The target is Protein yippee-like, from Eumetazoa.

Target sequence: MGRIFLDHIGGSRLFSCAACDTILTNRSELISTRFTGATGRAFLFNRVVNLSYRYDVQDRVMLTGRHMVRDVSCKNCDAKLGWIYEFATEDNQRYKEGRVILERALVTESDGIDEHMGDD

Starting nanobody, numbered sequentially along the chain: QVQLQESGGGLVQAGGSLRLSCAASGRTSGIYIMGWFRQAPGKEREFVAAVRLSDGTTYYADSVKGRFTISRDNAKNTVFLQMNSLKPEDTAVYYCAGVARYRGLGTYLVEHYWGKGTQVTVSS

Backbone model:
Amino acid sequence: MGRIFLDHIGGSRLFSCAACDTILTNRSELISTRFTGATGRAFLFNRVVNLSYRYDVQDRVMLTGRHMVRDVSCKNCDAKLGWIYEFATEDNQRYKEGRVILERALVTESDGIDEHMGDD
Amino acid sequence: QVQLQESGGGLVQAGGSLRLSCAASGRTSGIYIMGWFRQAPGKEREFVAAVRLSDGTTYYADSVKGRFTISRDNAKNTVFLQMNSLKPEDTAVYYCAGVARYRGLGTYLVEHYWGKGTQVTVSS
Repeated sequence: MGRIFLDHIGGSRLFSCAACDTILTNRSELISTRFTGATGRAFLFNRVVNLSYRYDVQDRVMLTGRHMVRDVSCKNCDAKLGWIYEFATEDNQRYKEGRVILERALVTESDGIDEHMGDD
Repeated sequence: QVQLQESGGGLVQAGGSLRLSCAASGRTSGIYIMGWFRQAPGKEREFVAAVRLSDGTTYYADSVKGRFTISRDNAKNTVFLQMNSLKPEDTAVYYCAGVARYRGLGTYLVEHYWGKGTQVTVSS
């Protein structure tokens, strides 16, 4: 059985799968920390790599309106990590489309190769 | 890259019907949702209806359920909005919307497209 090919995103202050340490994204891709998932706080990211996307689209009614989402999991270990927004019915929510929620409890934040990020 | 063109707007009396069309052209292969939003004067643009192109699943705003029907043609590049039992509060500019998804760099790239809008006016 061949090994899974994983992408590299670069950057510092990396986020990885809490179950298997596969690198998923970095701090510079973080859009917002003001989301909530099944496990508590969740983070919205611009770009995330090394995900598997579930085919089933779910219709979720949220305080901000109706959204269509797909669950995402770690490409390497299949641990559930969050969801991707496919569509939002509220015009002011459409900035989320194509962007990924990772639940804070399901990822770990670690330093990248360079511990200096360019700000203090 | 994708152009959306609406047609079918106009003036109609309350209780009447209109059918809007939206044709997508250009690089349409990545479009996975098409739908309709509307904007009345002085109000924010609001969702009306959408259809997922892969399986035909439809979504409606509560204010139009039972009165409006979204559908698509066999080629999945034209969507229709059948508007029945129209009310004066349905008066708005109706915009066709499309969402496209393309592969890139280990993730998806998502692009949003809007038509120019078509006026629907419902007189009392």

All structures and binding effects described here come from computer models, and none has been tested experimentally.

## Mutant 1: position 106

Changing Gly106 to Ser in the nanobody's CDR3 was predicted to weaken binding. The glycine had only grazed the target's Asp7 and Val48. Serine adds a hydroxyl and limits backbone flexibility, but the mutant could not be placed reliably on the target, leaving the cause unclear. The starting sequence remained the working design.

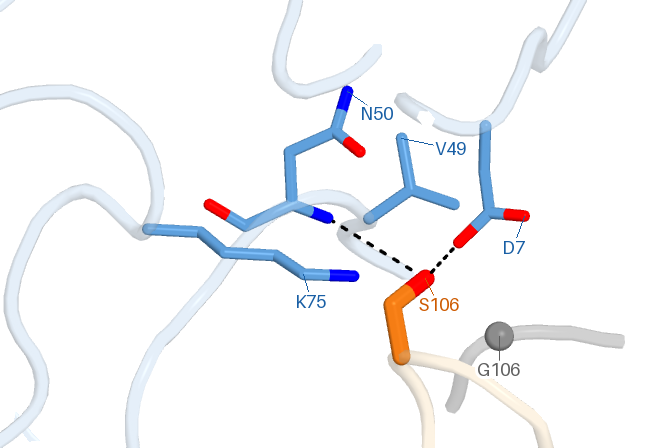
Gly106 to Ser near the target's Asp7, Val49, Asn50 and Lys75, with the old side chain gray, the new one orange and target residues blue. Dashes in these pictures mark polar contacts in a single prediction; only those that persist from model to model count as bonds in the text.

## Mutant 2: position 110

Val110 to Ile, also in CDR3, left predicted binding essentially unchanged and was not kept. Valine had rested against the target's Glu97 and Gly98. Isoleucine is a similar branched side chain with one more carbon, though its modeled position was too uncertain to interpret.

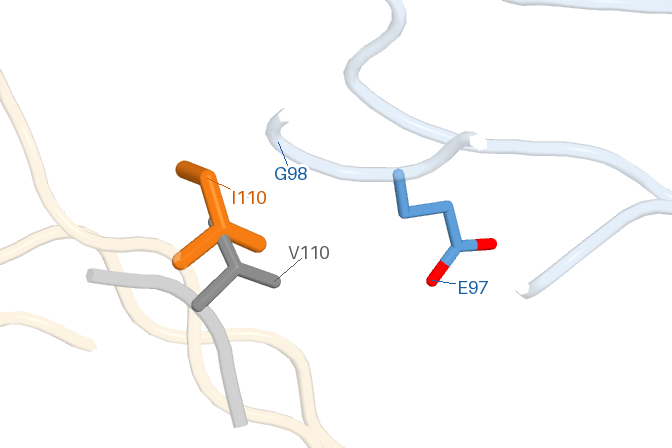
Val110 to Ile beside the target's Glu97 and Gly98.

## Mutant 3: positions 33, 59 and 108

For Ile33 to Ser, Tyr59 to His and Tyr108 to Leu together, the predicted effect was negative. The original residues, one in each CDR, had touched the target's Met68 and Phe87, Asp59 and Met68, and Tyr53, respectively. Smaller replacements may have covered less of that surface, but no dependable complex emerged.

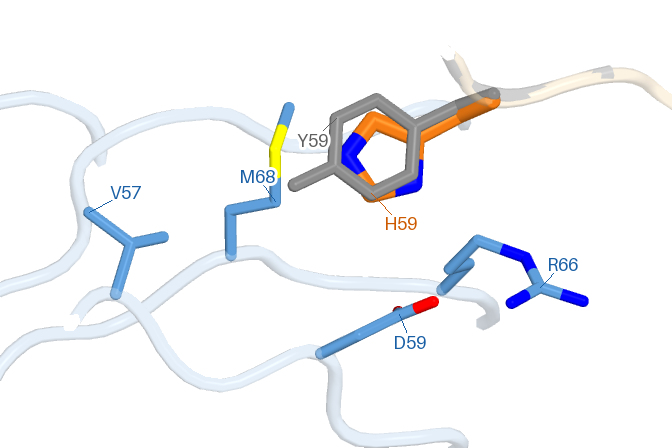
Tyr59 to His, overlaid on the earlier design's pose, with the target's Val57, Asp59, Arg66 and Met68.

## Mutant 4: positions 33, 106 and 108

Combining Ile33 to Leu, Gly106 to Asp and Tyr108 to Ser was predicted to weaken binding. The mutations reshaped the side chain beside the target's Met68 and Phe87, introduced a negative charge near its Asp7, and removed the ring that met its Tyr53. Any could have mattered, and the binding geometry was uncertain.

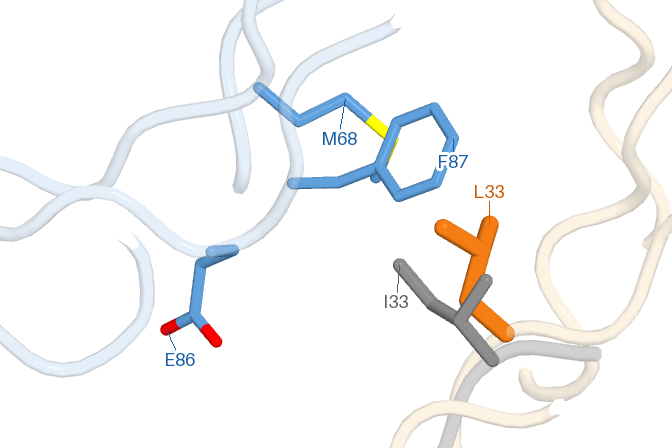
Ile33 to Leu with the target's Met68, Glu86 and Phe87.

## Mutant 5: position 106

Gly106 to Tyr had a negative predicted effect. A bulky ring may be hard to accommodate where glycine had skimmed the target's Asp7 and Val48, although the model offered no trustworthy placement to confirm crowding.

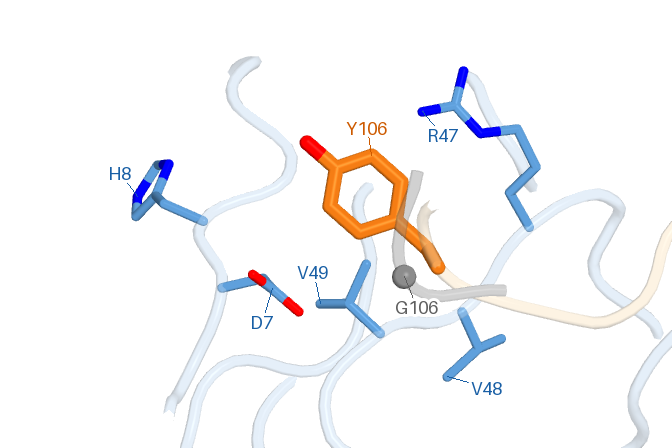
Gly106 to Tyr near the target's Asp7, His8, Arg47, Val48 and Val49.

## Mutant 6: position 59

Replacing Tyr59 with Gln in CDR2 was predicted to weaken binding. Tyrosine had lain against the target's Asp59 and Met68. Glutamine can form hydrogen bonds but lacks a broad aromatic face, a plausible loss, though its own contacts could not be established.

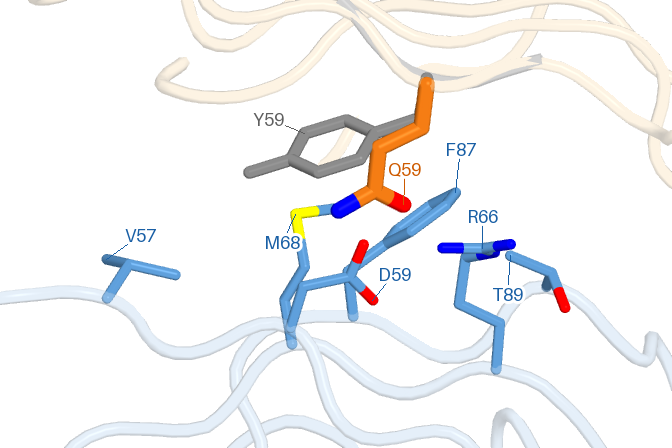
Tyr59 to Gln, overlaid on the earlier design's pose, with target residues including Asp59, Arg66 and Met68.

## Mutant 7: positions 106, 110 and 112

Gly106 to Ser, Val110 to Ile and His112 to Arg, all in CDR3, were together predicted to strengthen binding greatly. This mutant became the working design.

His112 had touched and hydrogen-bonded to the target's Glu97. The longer, positively charged arginine formed a salt bridge with Glu97, hydrogen-bonded to the backbone of Ala88 and lay along Phe87 and Arg94. Ser106 settled against the target's Asp7 and Val49, Ile110 retained valine's partners, and framework Phe37 lost touch with the target's Arg94.

Since neither of the other mutations had helped alone, Arg112 was the likeliest driver. It was never tried by itself, however, so the gain may have required the combination.

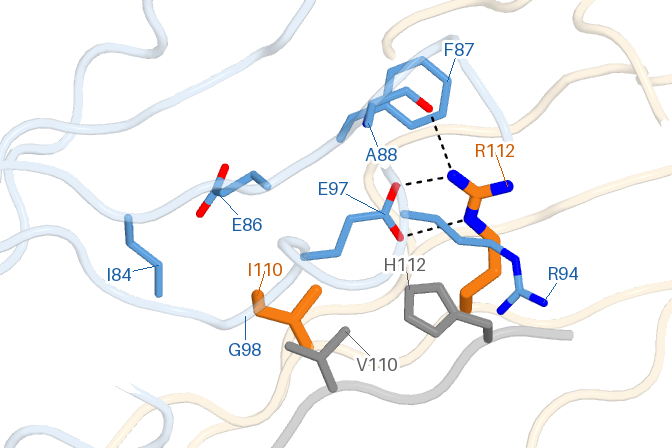
His112 to Arg and Val110 to Ile with target residues including Phe87, Ala88, Arg94, Glu97 and Gly98.

## Mutant 8: position 33

On the new working design, Ile33 to Leu in CDR1 was predicted to weaken binding. Both side chains met the target's Met68 and Phe87, so the contacts did not explain the difference.

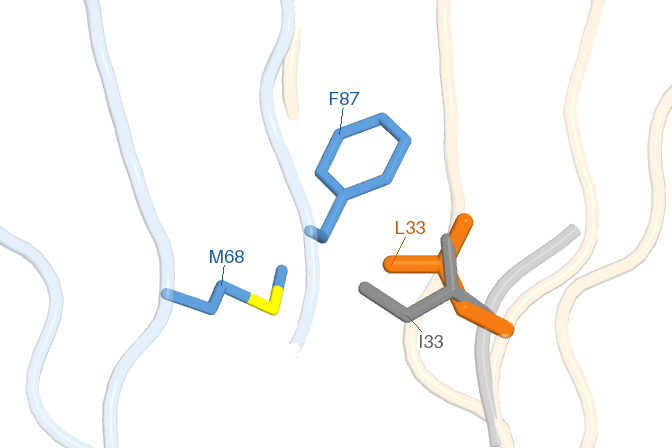
Ile33 to Leu against the target's Met68 and Phe87.

## Mutant 9: positions 33, 59 and 112

The predicted effect of Ile33 to Val, Tyr59 to Phe and Arg112 to His was strongly negative. They shortened a hydrophobic side chain, removed the hydroxyl that now hydrogen-bonded to the target's Asp59, and gave up the arginine that paired with its Glu97. With no reliable complex, their shares of the loss were unknown.

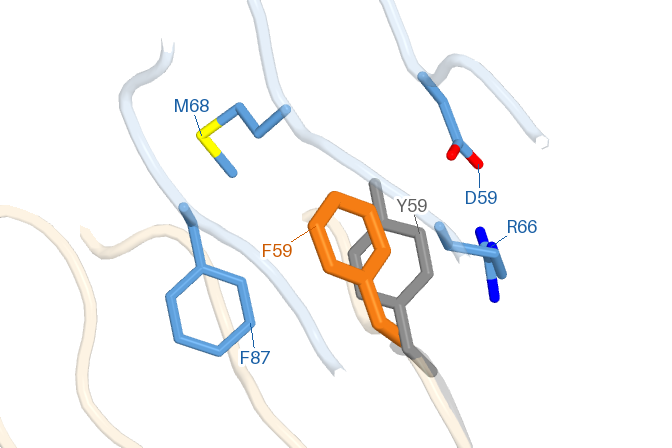
Tyr59 to Phe with the target's Asp59, Arg66, Met68 and Phe87.

## Mutant 10: position 59

Tyr59 to Phe alone was predicted to weaken binding. The ring still leaned on the target's Asp59 and Met68, but the hydrogen bond to Asp59 disappeared. Alongside the glutamine result, this suggested that the site favored both a ring and a hydroxyl.

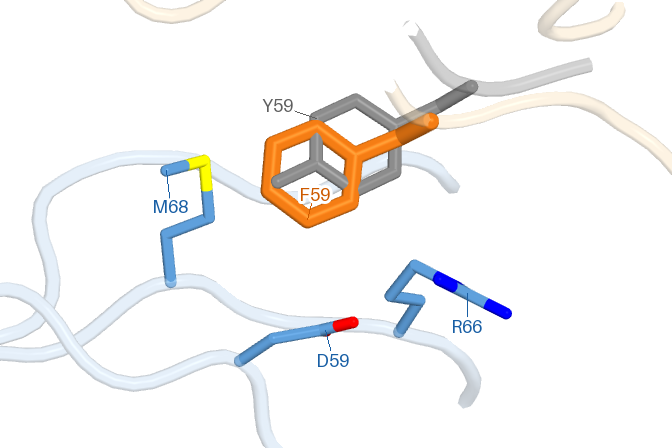
Tyr59 to Phe beside the target's Asp59, Arg66 and Met68.

## Mutant 11: positions 33, 99 and 108

A mutant carrying Ile33 to Pro, Val99 to Ile and Tyr108 to Arg was predicted to weaken binding sharply. Ile33 and CDR3's Val99 had both touched the target's Phe87, while Tyr108 met its Tyr53. A constrained backbone, extra bulk or a new charge could each have disturbed the fit, but the model settled on no convincing arrangement.

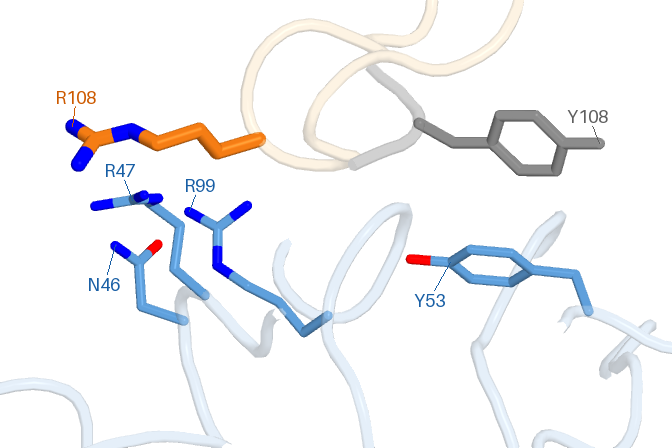
Tyr108 to Arg, overlaid on the earlier design's pose, with the target's Asn46, Arg47, Tyr53 and Arg99.

## Mutant 12: positions 59, 106 and 112

Tyr59 to Leu, Ser106 to Val and Arg112 to Asn together had a large negative predicted effect. Leucine cannot hydrogen-bond to the target's Asp59, valine is nonpolar beside its Asp7, and asparagine lacks the charge for a salt bridge with its Glu97. These remained possible explanations, as the mutant's placement was doubtful.

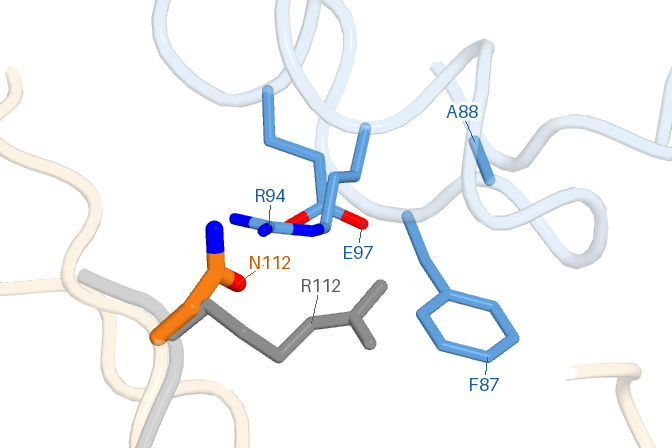
Arg112 to Asn, overlaid on the earlier design's pose, with the target's Phe87, Ala88, Arg94 and Glu97.

## Mutant 13: position 32

Tyr32 to Phe in CDR1 was predicted to strengthen binding, and it joined the working design. Tyrosine had rested on the target's Glu86 and hydrogen-bonded to its backbone, whereas phenylalanine kept only the packing. The contacts did not explain the gain. Perhaps that bond had not repaid the cost of pulling the hydroxyl away from water.

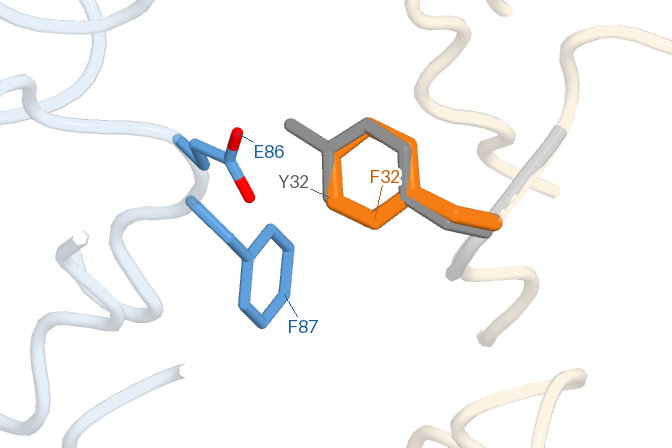
Tyr32 to Phe near the target's Glu86 and Phe87.

## Mutant 14: position 32

Going from Phe32 to Ser had a negative predicted effect. The small serine scarcely reached the target's Glu86, and a contact gained between the nanobody's Arg52 and the target's Val57 apparently did not compensate. The ring seemed to be what counted here.

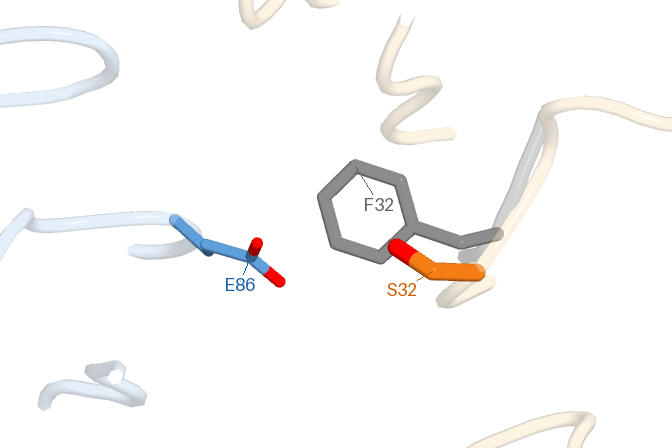
Phe32 to Ser beside the target's Glu86.

## Mutant 15: positions 33, 107 and 110

Ile33 to Val, Thr107 to Gly and Ile110 to Thr were jointly predicted to weaken binding considerably. Val33 still reached the target's Met68 and Phe87. In CDR3, Gly107 gave up threonine's contact with the target's Arg47 and only brushed Tyr53. Thr110 stayed against the target's Glu97 and Gly98 but lost Glu86, which isoleucine had reached in the working design. Thinner packing overall may have been responsible.

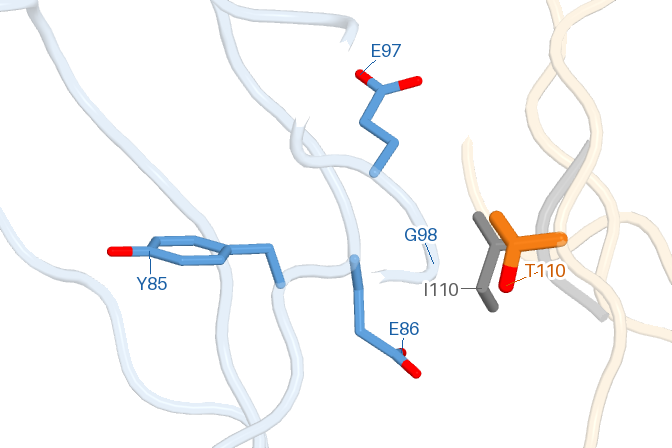
Ile110 to Thr with the target's Tyr85, Glu86, Glu97 and Gly98.

## Mutant 16: position 33

Ile33 to Leu, now alongside Phe32, made no appreciable difference to predicted binding and was not adopted. Leucine again met the target's Met68 and Phe87, while the nanobody's Ala50 lost contact with Phe87. Compared with mutant 8, this suggested that tolerance for leucine depended on its neighbors.

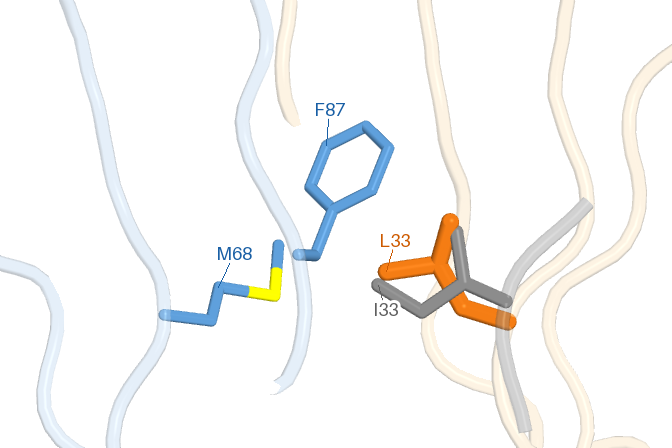
Ile33 to Leu next to the target's Met68 and Phe87.

## Mutant 17: position 103

Arg103 to Ser in CDR3 had a positive predicted effect and was carried into the working design. Neither residue touched the target consistently, but contacts shifted farther along the loop. Ser106 traded packing against the target's Asp7 for a hydrogen bond to it, and Tyr108 gained hydrogen bonds to the target's Arg70 and Glu86. Removing a long, charged side chain may have let the loop sit more favorably.

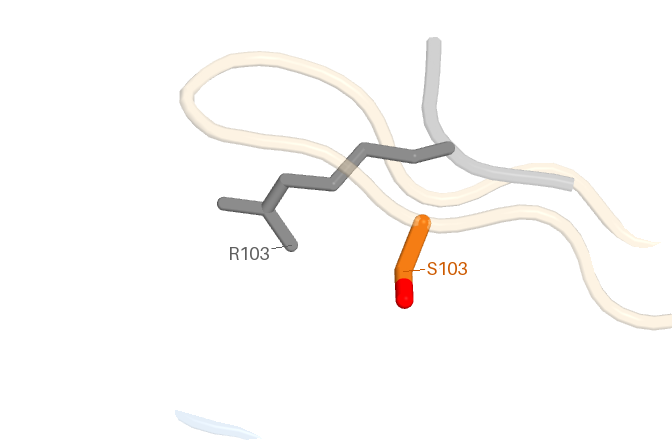
Arg103 to Ser, with no target residue close enough to be drawn.

## Mutant 18: position 33

Ile33 to Trp was predicted to weaken binding severely. Tryptophan still touched the target's Met68 and Phe87, but hydrogen bonds vanished elsewhere: from Tyr59 to the target's Asp59, Ser106 to its Asp7, and Tyr108 to its Glu86. The large ring may have nudged the nanobody out of alignment.

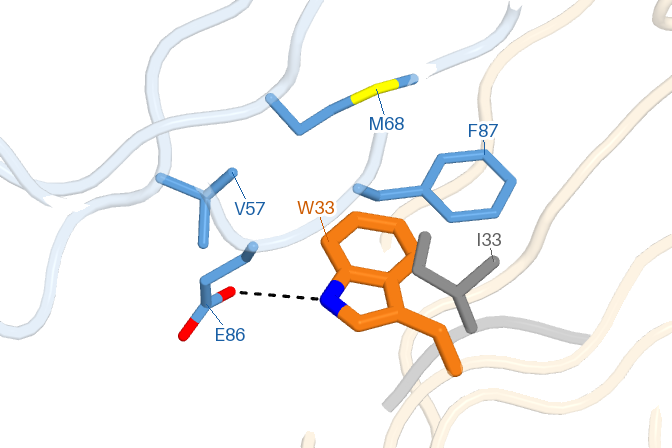
Ile33 to Trp with the target's Val57, Met68, Glu86 and Phe87.

## The final design

Mutant 17 was the best overall, carrying Tyr32 to Phe, Arg103 to Ser, Gly106 to Ser, Val110 to Ile and His112 to Arg. It was predicted to bind far more strongly than the starting nanobody, with a confidently modeled interface.

Final sequence: QVQLQESGGGLVQAGGSLRLSCAASGRTSGIFIMGWFRQAPGKEREFVAAVRLSDGTTYYADSVKGRFTISRDNAKNTVFLQMNSLKPEDTAVYYCAGVARYSGLSTYLIERYWGKGTQVTVSS

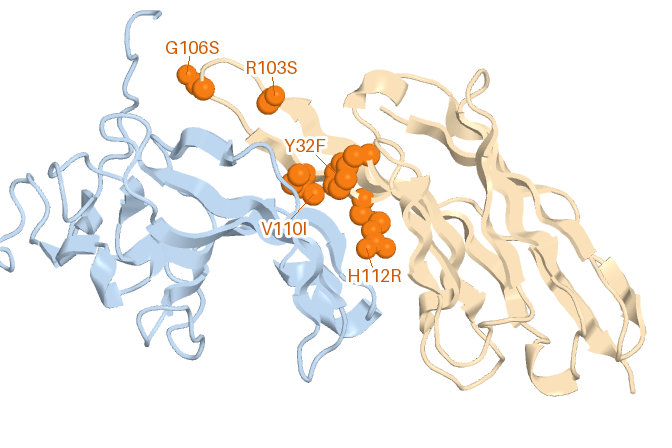
The final complex, with the target pale blue, the nanobody pale orange and side chains that differ from the start as orange spheres.

## What the target wants

The predictions favored a hydrophobic cradle for the target's Phe87, built from the nanobody's Ile33, Phe37, Phe47, Ala50 and Val99. Position 33 suited a medium-sized aliphatic side chain, with leucine at best matching isoleucine. Phenylalanine was preferred at 32, against the target's Glu86, and tyrosine at 59, against its Asp59 and Met68.

Around this core, the favored design paired Arg112, Arg101, Arg45 and Arg52 with the target's Glu97, Glu86, Asp91 and Asp59, respectively, although none of these arginines was tested in isolation. In CDR3, Tyr108 and Ile110 supplied packing, and Ser103 appeared to help indirectly. Ser106 reached the target's Asp7 but had been unfavorable on its own.

The models argued against tryptophan at 33, serine at 32, tyrosine at 106, and losing the ring or hydroxyl at 59. Both combinations that removed Arg112 were also predicted to weaken binding greatly.